The target is the retrovirus-related pol polyprotein from transposon 17.6, possibly a single domain of it.

Target sequence: MKETFVMRSHASDFGIGAILLQDRDGTLMSCRYASRKLLLRESRYSAALALVFAVTQFQRYLAFNHFILQTDHKPLSFLRADSPKNARLMRWALALQEFSFQVVHIPGSENVHADVLSRLC

Starting nanobody, numbered sequentially along the chain: QVQLVESGGGSVQAGGSLRLSCAASGTTLSIVSAGWFRQAPGKEREGVAALFLSLGSTYYADSVKGRFTVSLDNAKNTVYLQMNSLKPEDTALYYCAARFPSPVIDAGLFGARYWGQGTQVTVSA

Every structure shown here, and every gain, loss or tie in binding, is computed rather than measured.

Do the nanobody mutations S54D and Y59F improve binding to the target?

Prediction: No, they make binding worse than in the starting design, our reference. In the nanobody's CDR2, S54 hydrogen-bonds to target E98 and Y59 rests against target R60. The variant yields no reliable model of the complex, so its contacts are unknown. Aspartate might repel E98, but neither mutation is tested alone.

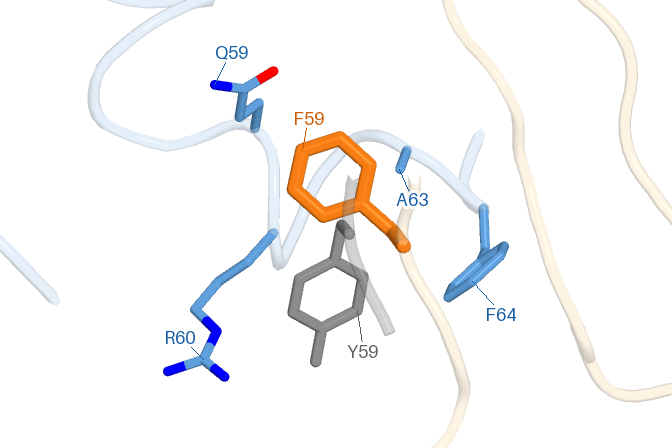
Y59F near target Q59, R60, A63 and F64, with the old side chain gray, the new one orange and target residues blue. The close-ups each come from a single predicted structure, whose polar contacts are dashed; a bond that most other predictions lack is treated as absent in the text.

Characterise the effect of P101R and V104T, both in CDR3, on binding.

Prediction: Favourable, binding improves. P101 only grazes target Q97, whereas arginine reaches target L94 and packs against it. V104 has no steady contact, and threonine just brushes Q97. Nanobody R99 also shifts a hydrogen bond from the backbone of target E98 to that of target F99. Arginine's reach may help, though the mutations share the credit. This variant becomes the reference.

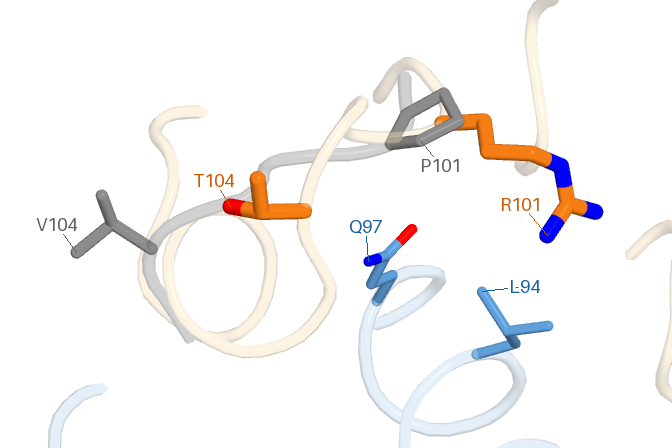
P101R and V104T with target L94 and Q97.

Suppose Y59S and F110I are introduced. What happens to binding?

Prediction: Binding stays about the same. In the reference, Y59 hydrogen-bonds to target Q59 and packs against Q59, R60 and A63; the small serine only skims this patch. In CDR3, F110 contacts target L76, F101 and V103, while isoleucine contacts Q97 and F101. The contacts do not explain why these losses cost so little. The reference stands.

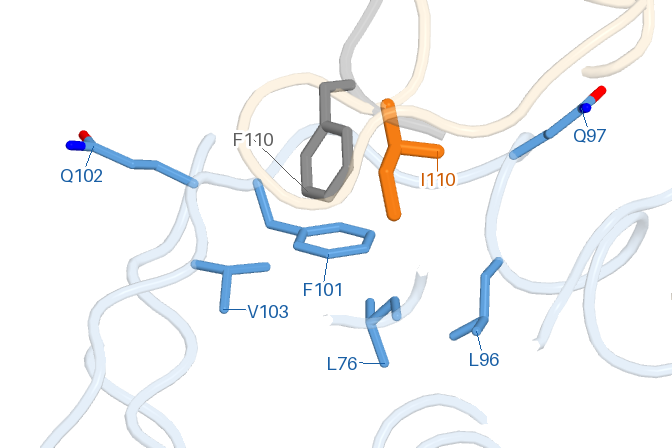
F110I among target L76, Q97, F101 and V103.

Relative to the reference, is the Y59I variant a tighter or a looser binder?

Prediction: Tighter. Isoleucine gives up tyrosine's hydrogen bond but keeps the packing against target Q59, R60 and A63 and adds F64, although nanobody A50 loses touch with A63. A compact, branched hydrophobic side chain appears to suit this patch better than a large ring. Y59I is carried forward.

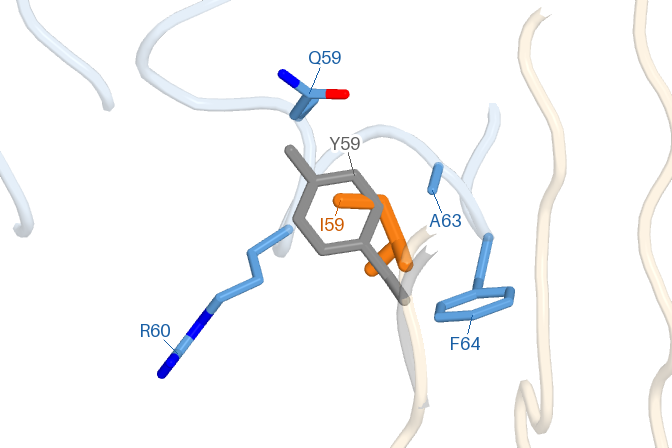
Y59I beside target Q59, R60, A63 and F64.

Claim: the S33E, R101W, I105S variant is a better binder than the reference. Agree or disagree?

Prediction: Disagree; it binds worse. S33, in CDR1, hydrogen-bonds to the backbone of target E98. Glutamate loses that bond and puts one acid beside another. In CDR3, serine gives up I105's hydrophobic packing on target L79, M90 and A93. Tryptophan packs on target L94, which R101 only brushes in this reference, and the loop gains backbone hydrogen bonds with target R80 and D82, apparently too little to compensate. The reference is kept.

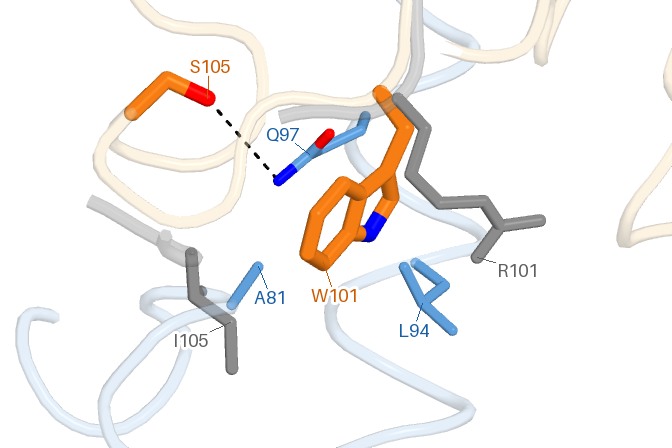
I105S and R101W near target A81, L94 and Q97, with the old binder laid onto the new pose.

Do S33R, R99Y and R113V improve binding?

Prediction: No, they weaken it and are dropped. Arginine at 33 bonds to the backbone of target A63 instead of E98. In CDR3, tyrosine packs against target E98 and S100 but lacks R99's hydrogen bonds to the backbone of target Q97 and F99. Valine loses R113's bond to the A63 backbone and makes no steady contact. Exposed backbone carbonyls offer sites for well-placed donors, so these losses plausibly add up.

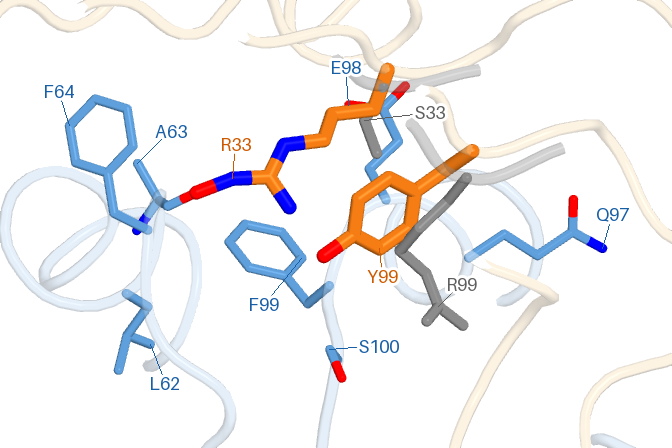
R99Y and S33R with target A63, Q97, E98, F99 and S100.

Characterise the effect of S33V and L53I on binding.

Prediction: Unfavourable, binding suffers. Valine still touches target E98 but has no hydroxyl to bond with its backbone. In CDR2, isoleucine keeps L53's main-chain hydrogen bond to E98, while nanobody R99 stops packing on target F99. The missing hydroxyl is the likelier cause, though it is not isolated. The reference stays.

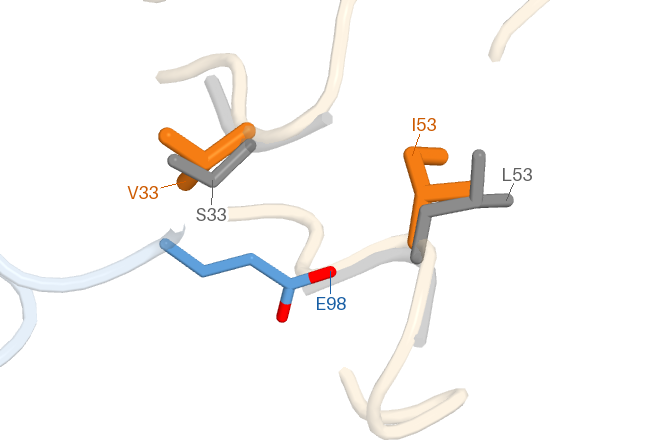
S33V and L53I beside target E98.

Suppose I59Y, S102T and I105T go in together. What happens to binding?

Prediction: Binding decreases, so none is kept. The restored tyrosine packs on target R60 and A63 but lacks isoleucine's contacts with Q59 and F64. T102 preserves serine's main-chain bond to target Q97. T105 only skims target L79, R80 and A81, where isoleucine packs against L79, M90 and A93. Poorer hydrophobic packing at two sites is a reasonable explanation.

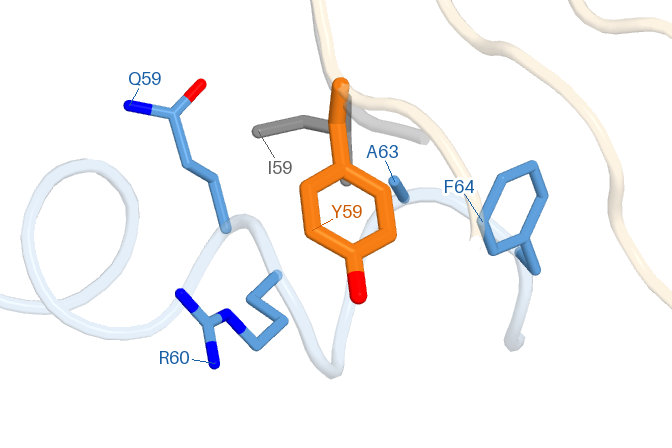
I59Y against target Q59, R60, A63 and F64.

Is the F52I variant a tighter or a looser binder than the reference?

Prediction: Looser, and it is set aside. Both side chains at this CDR2 position pack against target A63, E98 and F99, so the contact partners do not explain the drop. The broad aromatic ring may fill the space more completely than isoleucine can.

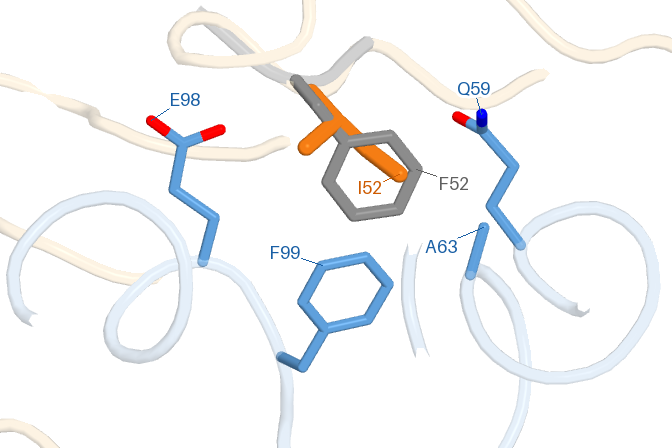
F52I with target Q59, A63, E98 and F99.

Claim: the V32A, R99K variant binds better than the reference. Agree or disagree?

Prediction: Agree, it binds better. In CDR1, alanine reduces V32's packing on target E98 to a light touch. Lysine keeps R99's hydrogen bonds to the backbone of target Q97 and F99 but sheds its packing on F99 and S100. Nanobody S54 gains contact with target L94. Slimmer side chains may let CDR2 settle more closely, though the contacts give no clear answer. This is the new reference.

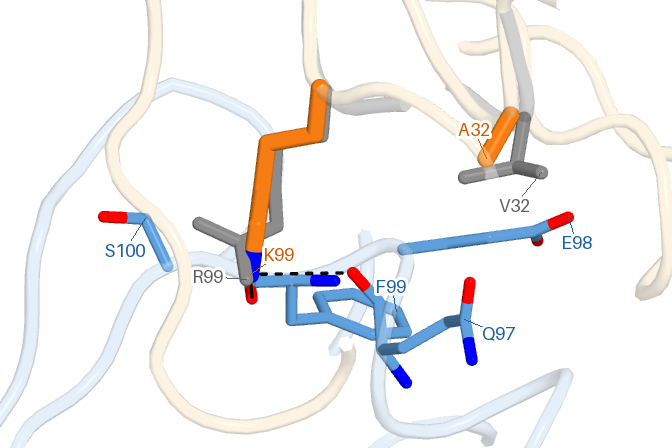
R99K and V32A near target Q97, E98, F99 and S100.

Do A32I, I59L and F100E improve binding?

Prediction: No, they make it far worse. I32 adds packing on target L94 and E98, but L59 keeps only Q59 from isoleucine's patch, losing R60, A63 and F64. In CDR3, glutamate loses F100's faint contact with target Q97. Nanobody S54 also loses its side-chain bond to target E98, and nanobody D106 its salt bridge with target R80. Leucine's different branching may contribute, but the disruption is widespread. The reference holds.

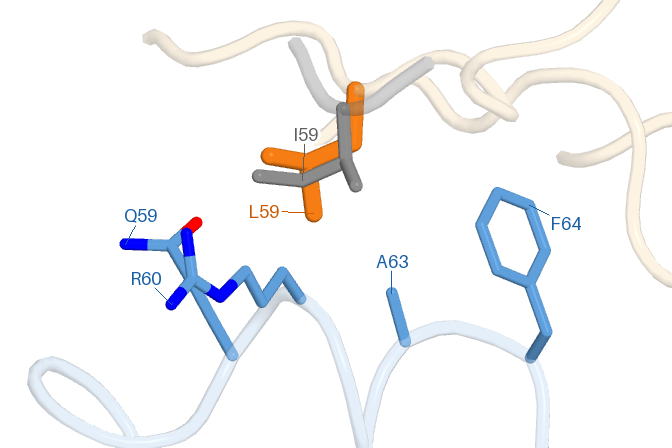
I59L alongside target Q59, R60, A63 and F64.

Characterise the effect of S33I and G108R on binding.

Prediction: Strongly unfavourable, so both are discarded. Isoleucine packs on target E98 without serine's hydrogen bond to its backbone. G108, in CDR3, grazes target Q97, whereas arginine finds no steady partner. Replacing glycine may also restrict the loop's shape, so the size of the loss cannot be pinned on position 33.

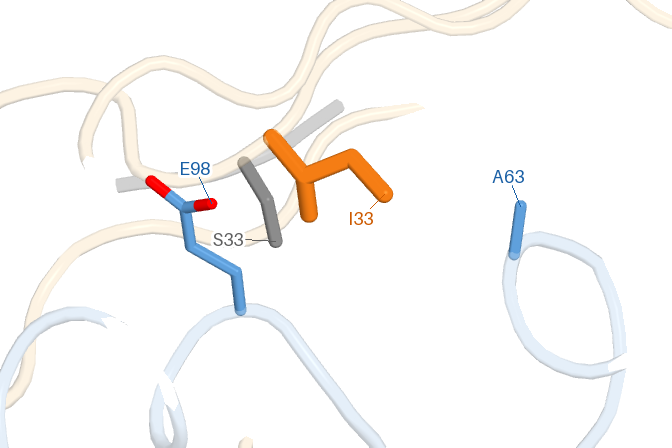
S33I near target A63 and E98.

Suppose F52S is introduced alone. What happens to binding?

Prediction: Binding decreases sharply. Serine gains a hydrogen bond to target E98 but loses the ring's packing on A63, E98 and F99. Other nanobody contacts go too: S54 with target L94, L55 with E98, and I59 with A63. Taken with F52I, this suggests that the ring's bulk helps seat all of CDR2. F52 stays.

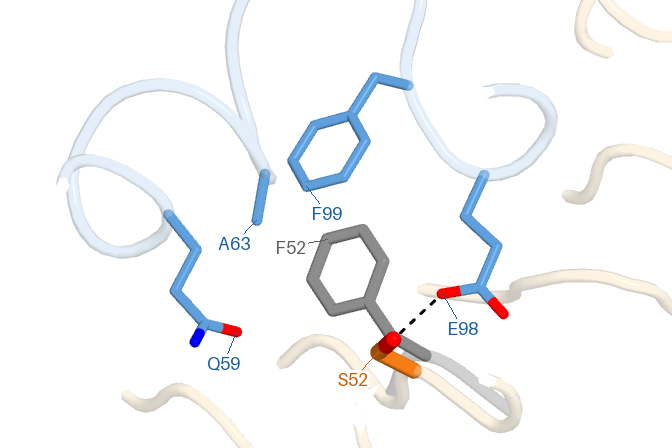
F52S amid target Q59, A63, E98 and F99.

Relative to the reference, is the S54R, D106F variant tighter or looser?

Prediction: Looser. Arginine keeps the main-chain bond to target E98 and extends the packing from L94 to A95, but loses serine's side-chain bond to E98. Phenylalanine still lies against target R80 but cannot form D106's salt bridge. Extra packing seems a poor trade for these polar pairings, and the reference is unchanged.

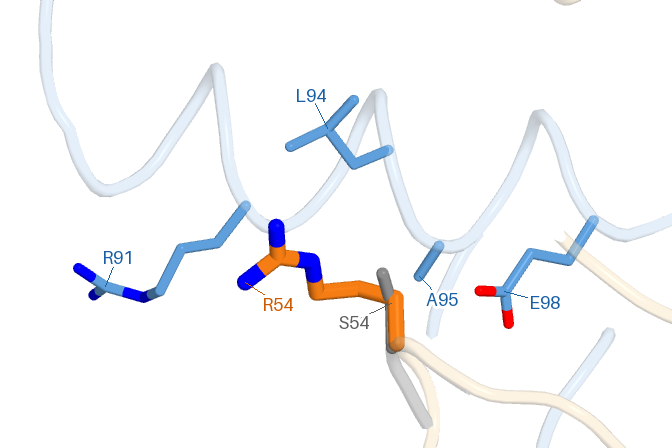
S54R with target R91, L94, A95 and E98.

Claim: the L53V, I59V, A112Y variant outperforms the reference. Agree or disagree?

Prediction: Agree, it binds better. V53 retains the main-chain bond to target E98, and V59 covers the same target residues as isoleucine: Q59, R60, A63 and F64. Neither alanine nor tyrosine at 112, in CDR3, steadily touches the target. The contacts leave the gain unexplained, and all three mutations are kept.

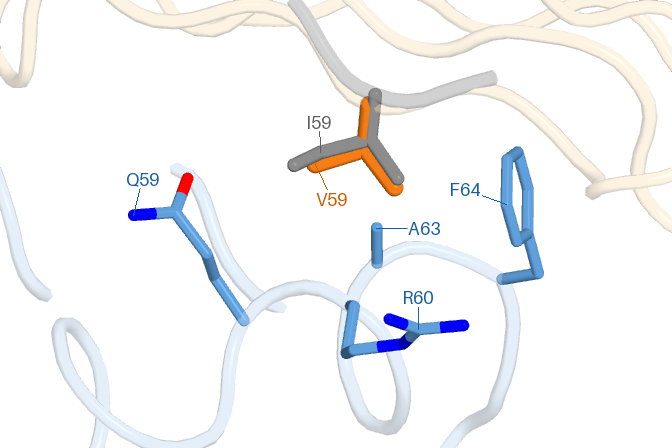
I59V next to target Q59, R60, A63 and F64.

This last variant is the best overall. It carries V32A, L53V, Y59V, R99K, P101R, V104T and A112Y, has a confidently modelled interface, and is predicted to bind far better than the starting design.

Final sequence: QVQLVESGGGSVQAGGSLRLSCAASGTTLSIASAGWFRQAPGKEREGVAALFVSLGSTVYADSVKGRFTVSLDNAKNTVYLQMNSLKPEDTALYYCAAKFRSPTIDAGLFGYRYWGQGTQVTVSA

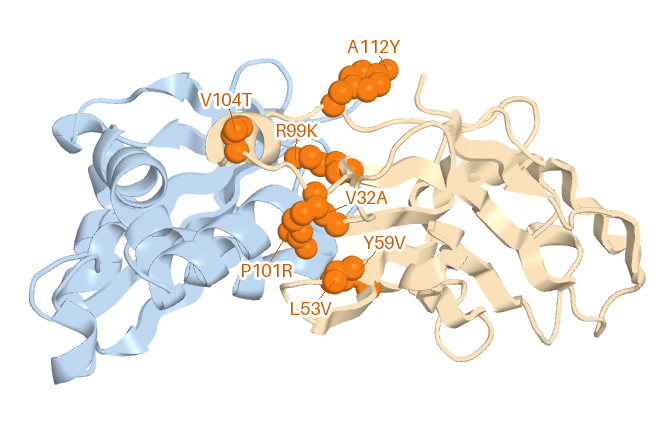
The final complex, with the target pale blue, the nanobody pale orange and side chains that differ from the start as orange spheres.

The predictions favour a binder that surrounds target Q97, E98 and F99 with hydrogen bonds. These come from small hydroxyl side chains at nanobody positions 33 and 54, the main chain at 53 to 55, and a basic donor such as lysine at 99. In the final model, nanobody R101 adds a salt bridge with target E98 and packs on target L94.

Beside this polar centre, the models favour phenylalanine at nanobody 52 against target A63 and F99, and isoleucine or valine at 59 on target Q59, R60, A63 and F64. CDR3 appears best served by a hydrophobic residue at 105 near target M90 and an acid at 106 facing target R80.

The clearest thing to avoid is shrinking F52. Replacing S33, S54 or D106, making 105 polar, or putting leucine at 59 or arginine at 108 also accompanies weaker predicted binding, though each is tested only alongside other mutations.